Substitutions in a nanobody against a Pedobacter response regulator

The target is a LytR/AlgR family response regulator transcription factor from Pedobacter, possibly a single domain of it: MKQLLDKNSKNKKAYNCVVIDDEPHVLFQISDYVSAVRKLKLVASFLKPVDGINFINSTNTRIDFLFLDISMQVLNGIETASLLRDKVQFLIFITAYEKYAIEAFHADCDAFVLKPISFEKLLNTVNLLLKKHHRLK

The starting nanobody, numbered sequentially rather than by an antibody scheme: QVQLQESGGGLVQAGGSLRLSCAASGTTLSTQLTGWYRQAPGKERELVAGITSSGSTFYADSVKSRFTISRDNAKNTVYLQMNSLKPEDTAVYYCAALSVGIDTRIYWGQGTQVTVSS

Computed backbone of the complex, before any changes:
């Protein structure tokens, strides 16, 4: 269980997370999972992409992880990602539809995760991204 | 300061009904995403039913048509009406609320036991 991320997690600031998902059940589920991870802080969650875009563009808070669902309106999710790519450190797509992997690649996402999402999938994705980031060079 | 207080759990025979209540203080449920979760012994906690701030409802497949979630805004209370109860519905039921938007927080009640005997 001990992560590659952090040897002194007690002294480190949490990674700021935003969740955007237009399906209320999934929004609740991902928000619950994020809240259960000690090193993550759920800063905001939104049912509508426009609200998420407005928050991320106006906030002074660094956003480390954006969890973005594109399952019902793929083009809107991809457009949302393009608008927010430079505003967030890690962009994670979560979707029910495997066929959108090519579009996610073009949006320069850091991870593409198929539903159903589990706590284990979310945690492993976060840890992998943080490990990869620290090992560059 | 936020408290969610569940009530209405107990022992009931299969085929029976129970109504759970979740009364909130320190927050207003009509502006939140509220739901019921349950955890059976040896199992992970799972969503049962939820209601959005706009009043839209959603249910787990295992309880669809048998359970009904509703909200009374004047009493700041969310209800779960459970009909046609089965032994597999036996679990601790938790009320939860998510404050969607900026400064998102998730709140949990302490849980109420529901036991369905065959």
């Amino acid at each position: 269980m001990k992560q590659l991320l952090d040897k002194n997690s007690k002294n480190k600031k949490a990674y700021n997370c935003v969740v955007i998902d237009d399906e209320p059940h999934v929004l609740f589920q991902i928000s619950d999972y994020v809240s259960a991870v000690r090193k993550l802080k759920l800063v905001a969650s939104f049912l509508k992409p426009v609200d998420g875009i407005n928050f991320i563009n106006s906030t002074n808070t660094r956003i480390d992880f954006l969890f973005l669902d594109i399952s019902m309106q793929v083009l809107n999710g991809i457009e949302t990602a393009s608008l927010l790519r430079d505003k967030v450190q890690f962009l994670i797509f979560i979707t029910a539809y495997e066929k959108y992997a090519i579009e996610a690649f073009h949006a320069d996402c850091d991870a593409f995760v198929l539903k159903p999402i589990s706590f284990e999938k979310l945690l492993n994705t976060v840890n992998l991204l943080l490990k990869k980031h620290h090992r560059l060079k | 300061q936020v408290q969610l207080q569940e009530s209405g759990g107990g022992l009931v025979q299969a085929g029976g009904s129970l109504r759970l209540s979740c009364a909130a203080s320190g927050t207003t449920l009509s502006t939140q995403l509220t739901g019921w979760y349950r955890q059976a012994p040896g199992k992970e906690r799972e969503l049962v039913a939820g209601i959005t701030s706009s009043g839209s409802t959603f249910y787990a497949d295992s309880v669809k048509s048998r359970f009904t979630i509703s909200r009374d805004n004047a009493k700041n209370t969310v209800y779960l009406q459970m009909n046609s109860l089965k032994p597999e519905d036996t679990a601790v039921y938790y009320c939860a609320a998510l404050s969607v938007g900026i400064d998102t927080r998730i709140y949990w009640g302490q849980g109420t036991q529901v036991t369905v005997s065959s």

All structures and outcomes here are computed predictions about the interface, not measurements.

What happens when the starting nanobody takes p.Phe58His in CDR2 and p.Thr104Phe in CDR3? It ranks far worse, and no reliable complex emerges. Originally, Phe58 rests on the target's helical Pro24 and His25, while Thr104 lies against target strand residues Leu42, Ala44 and Ser45, hydrogen-bonding to Ser45. Phenylalanine is bulkier and lacks the hydroxyl, and histidine makes the helix contact more polar, so either could be responsible.

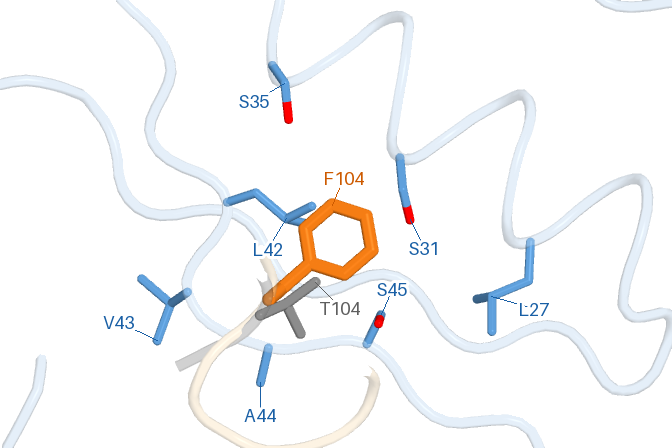
Substitution p.Thr104Phe overlaid on the starting pose near target Leu42, Ala44 and Ser45, with the old side chain gray, the new one orange and target residues blue. Here and below, any dashes link polar atoms that lie close in one sampled model; the discussion ignores those that don't recur across predictions.

How do p.Thr104Val and p.Ile106Val, both in CDR3, compare with the start? This design ranks worse, with no dependable pose. Valine keeps threonine's shape but cannot make its side-chain hydrogen bonds. At 106 it shortens a side chain that touches target Phe28 and Asp32. Both losses could plausibly matter.

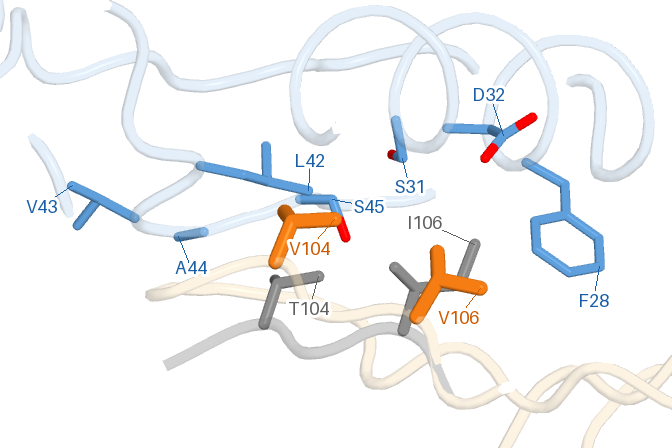
Substitutions p.Thr104Val and p.Ile106Val overlaid on the starting pose near target Phe28, Asp32 and Ser45.

What follows from p.Thr52Lys in CDR2 with p.Ser99Asn and p.Asp103Asn in CDR3? The predicted gain is large, and this design becomes the incumbent, the one later designs build on and are compared with. The substituted positions keep their contacts: 52 meets target Pro24, 99 grazes Ser45, and 103 pairs backbone to backbone with Val43. Elsewhere, the binder's Val100 gains contact with target Phe46, and its Thr104 loses a hydrogen bond to the Ser45 backbone. These shifts do not clearly explain the gain or single out a substitution.

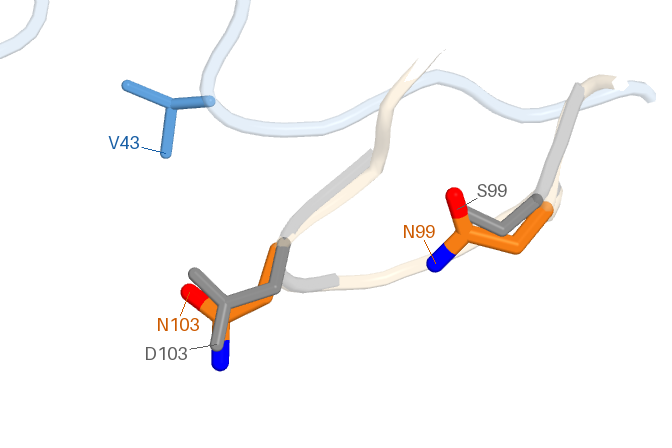
Substitutions p.Asp103Asn and p.Ser99Asn, shown with target Val43.

How does the incumbent respond to p.Leu98His and p.Thr104Gln in CDR3? It is predicted to bind much more weakly, and its placement becomes uncertain. Leu98 sits on Leu27, Phe28 and Ser31 of the target helix, a largely hydrophobic patch that probably suits histidine less well. Glutamine can hydrogen-bond but may be too long for Thr104's place beside the strand.

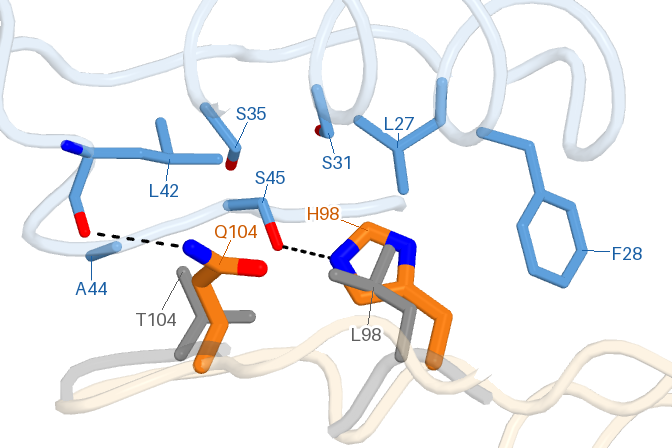
Substitutions p.Thr104Gln and p.Leu98His near target Leu27, Phe28 and Ser45.

What about p.Leu98Gly, p.Gly101Pro and p.Ile106Met, all in CDR3? The result is a large predicted loss, without a trustworthy pose. Glycine removes the side chain covering target Leu27 and Phe28. Gly101 makes a backbone hydrogen bond with target Ser45, which proline, rigid and lacking an amide hydrogen, might disrupt. Methionine adds flexibility where Ile106 meets target Phe28 and Asp32.

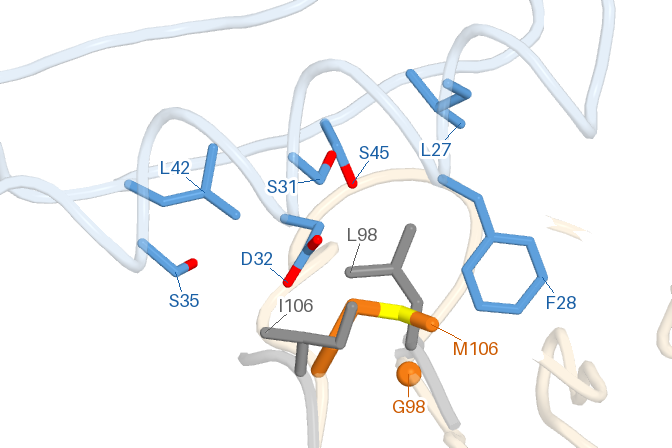
Substitutions p.Ile106Met and p.Leu98Gly overlaid on the incumbent's pose near target Leu27, Phe28 and Asp32.

Where do the CDR3 substitutions p.Leu98Lys, p.Ile102Asn and p.Thr104Leu leave the design? It ranks far below the incumbent and has no settled pose. Lysine brings charge to the target's Leu27 and Phe28, and asparagine replaces a hydrophobic partner of its Phe55. Leucine, conversely, removes the hydroxyl near target Ser45. Each looks like a mismatch in polarity.

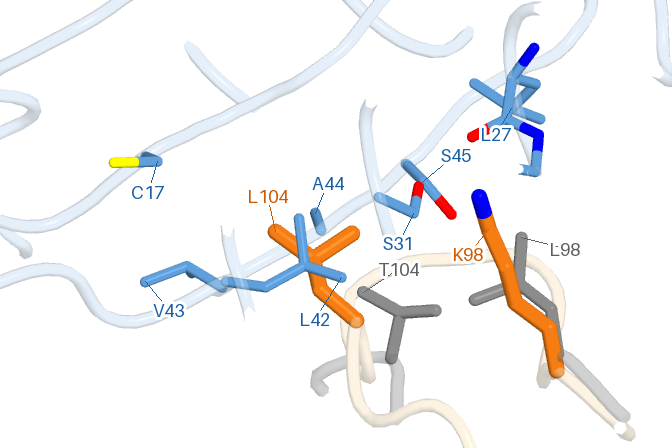
Substitutions p.Thr104Leu and p.Leu98Lys overlaid on the incumbent's pose near target Leu27, Phe28 and Ser45.

What is the effect of p.Ile102Val with p.Thr104Ser in CDR3? This design is predicted to bind more tightly and becomes the incumbent. Val102 still touches target Phe55. Ser104 keeps threonine's contacts with target Leu42, Ala44 and Ser45, its hydrogen bond to Ser45 and its backbone pairing with Val43. Each side chain sheds one carbon while keeping its character, which may ease the fit. The contacts themselves show no gain, and the binder's Val100 loses target Phe46.

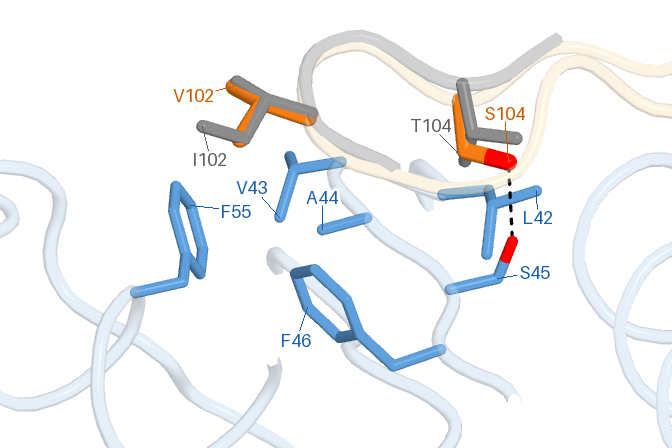
Substitutions p.Thr104Ser and p.Ile102Val near target Val43, Ser45 and Phe55.

How do p.Leu98Ile, p.Gly101Arg and p.Ser104Asp fare in CDR3? They bring a large predicted loss and leave the pose unresolved. Isoleucine stays hydrophobic but branches nearer the backbone, which could alter the fit on target Phe28. Arginine adds bulk where glycine bonds to target Ser45, and aspartate puts charge beside target Leu42 and Ala44.

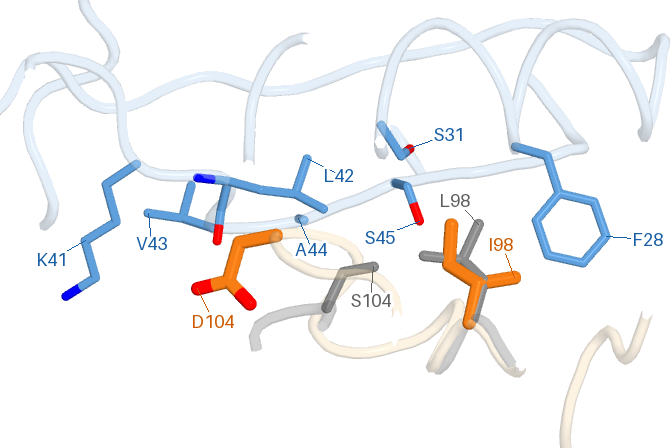
Substitutions p.Leu98Ile and p.Ser104Asp overlaid on the incumbent's pose near target Phe28, Leu42 and Ser45.

What comes of p.Thr28Leu in CDR1 with p.Lys52Thr and p.Ser54Glu in CDR2? The design ranks better and takes over as the incumbent. Binder positions 28 and 54 make no consistent target contact before or after. The restored Thr52 touches target Pro24 as lysine did, so that contact needs no lysine. New contacts appear elsewhere: target Asp32 gains a hydrogen bond from framework Tyr37 and a salt bridge with framework Arg45, and the binder's Ile106 reaches target Ser31. Better pairing of that acidic side chain may explain the result, though its link to the substitutions is unclear.

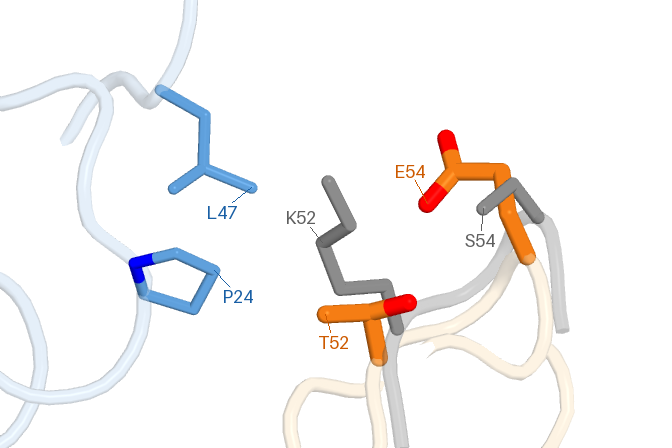
Substitutions p.Lys52Thr and p.Ser54Glu, shown with target Pro24 and Leu47.

How does p.Phe58Ile in CDR2 perform with p.Ser104Trp in CDR3? Predicted binding is much weaker, with no convincing pose. Isoleucine gives up the flat ring that lay on target Pro24 and His25. Tryptophan is probably too large for serine's place against the target strand.

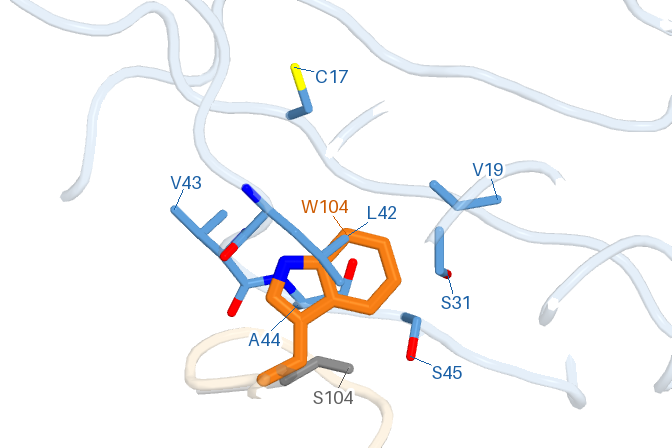
Substitution p.Ser104Trp overlaid on the incumbent's pose near target Leu42, Ala44 and Ser45.

What do p.Ser104Asn and p.Ile106Leu do in CDR3? The design ranks far worse, although most contacts survive. Asn104 keeps hydrogen bonds with target Val43 and Ser45 and touches Leu42 and Ala44, losing only its packing against Ser45. Leu106 meets target Phe28, Ser31 and Asp32 as isoleucine did. So small a change hardly explains the drop, and it suggests that a hydrogen bond at 104 is not sufficient.

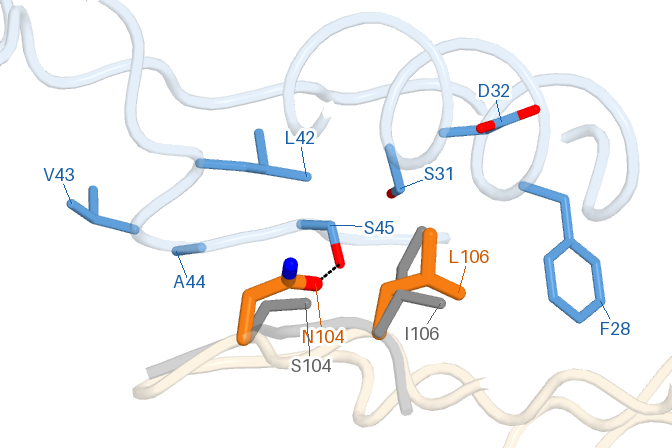
Substitutions p.Ser104Asn and p.Ile106Leu near target Phe28, Asp32 and Ser45.

Suppose p.Thr34Val in CDR1 joins p.Gly101Thr and p.Ser104Leu in CDR3: what then? A large predicted loss follows, and the complex cannot be placed reliably. Thr34 only brushes target Phe28. The other substitutions enlarge two small residues that hydrogen-bond with target Ser45, making crowding and the lost hydroxyl at 104 the likelier causes.

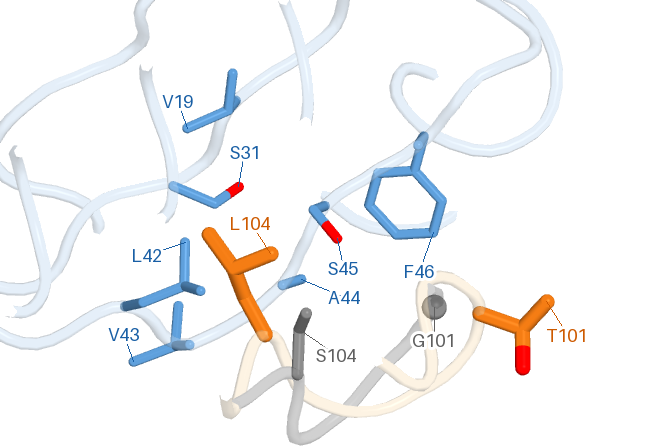
Substitutions p.Ser104Leu and p.Gly101Thr overlaid on the incumbent's pose near target Val43, Ser45 and Phe46.

How do p.Ala97Pro and p.Val100His in CDR3 compare with the incumbent? They are predicted to weaken binding greatly. Ala97 lightly touched target Phe28, whereas proline makes no lasting contact. Val100 lay against target Leu27, whereas histidine only skims the target's Leu27, Ser45 and Leu47. The cause may be lost hydrophobic packing, a loop reshaped by proline, or both.

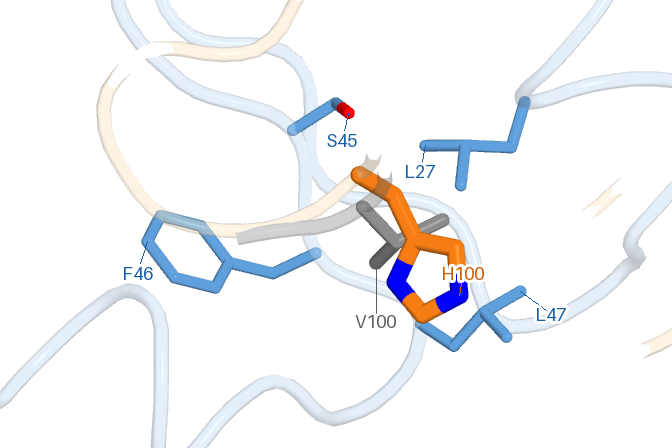
Substitution p.Val100His near target Leu27, Ser45 and Leu47.

What results from p.Thr34Ala in CDR1 with p.Leu98Arg and p.Asn99Glu in CDR3? This design ranks much worse and lacks a credible pose. Thr34 and Asn99 make only glancing contacts, with target Phe28 and Ser45 respectively. Suspicion therefore falls mainly on arginine, a long, charged replacement for the leucine on target Leu27 and Phe28.

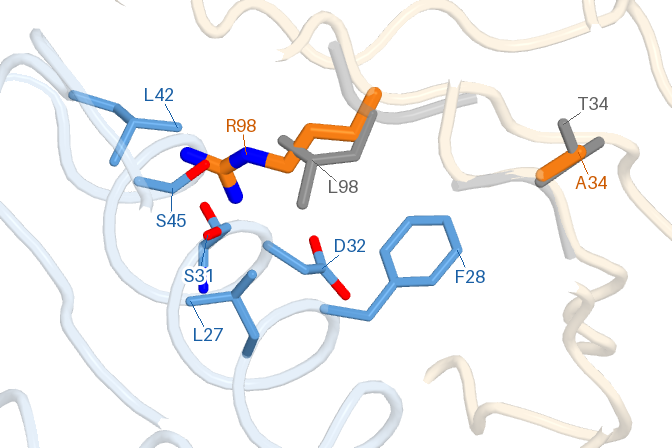
Substitutions p.Leu98Arg and p.Thr34Ala overlaid on the incumbent's pose near target Leu27, Phe28 and Ser31.

How does the incumbent take p.Phe58Met in CDR2 with p.Asn99Leu and p.Ser104Ile in CDR3? The predicted loss is large, and the pose is in doubt. Methionine removes the ring from target Pro24 and His25, while leucine changes a position that scarcely reaches target Ser45. Isoleucine at 104 adds bulk and removes the hydroxyl, as in other designs that fell back.

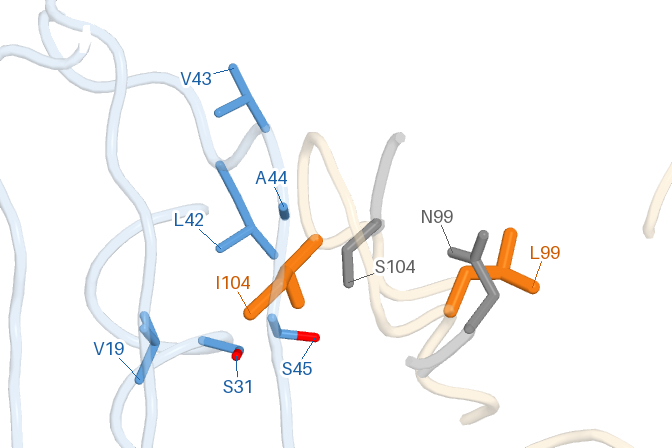
Substitutions p.Ser104Ile and p.Asn99Leu overlaid on the incumbent's pose near target Leu42, Ala44 and Ser45.

The best design overall is the remaining incumbent, which ranks far better than the start and has a confidently predicted interface. It carries p.Thr28Leu, p.Ser54Glu, p.Ser99Asn, p.Ile102Val, p.Asp103Asn and p.Thr104Ser.

Its sequence is: QVQLQESGGGLVQAGGSLRLSCAASGTLLSTQLTGWYRQAPGKERELVAGITSEGSTFYADSVKSRFTISRDNAKNTVYLQMNSLKPEDTAVYYCAALNVGVNSRIYWGQGTQVTVSS

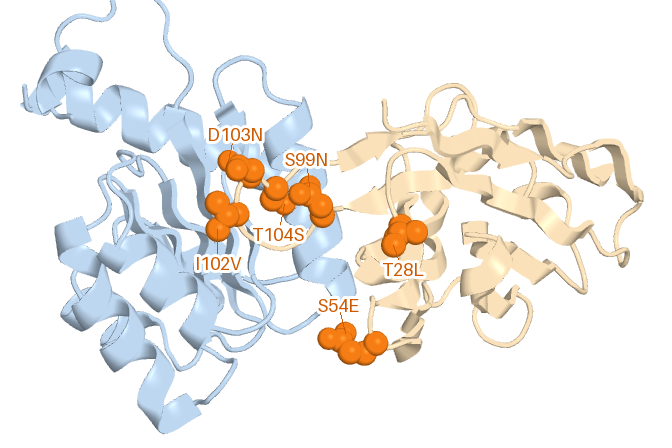
The whole final complex, with the target pale blue, the binder pale orange and side chains that differ from the start as orange spheres.

Since every design combines substitutions, the preferences at individual positions are inferences. The predictions favor hydrophobic cover for the target's helical Pro24, His25, Leu27 and Phe28, supplied by the binder's Leu33, Leu47, Phe58, Leu98, Val100 and Ile106. They also favor polar partners for target Asp32, here the binder's Tyr37 and Arg45.

Along target residues 42 to 45, they favor backbone hydrogen bonds from the binder's Gly101, Asn103 and Ser104, with a small hydroxyl-bearing side chain at 104 and a compact hydrophobic one at 102 facing target Phe55. The changes to avoid are those seen only in designs that ranked worse: anything but serine or threonine at 104, proline at 97, histidine at 100, and the replacements tried for Phe58, Leu98, Gly101 and Ile106, even conservative ones.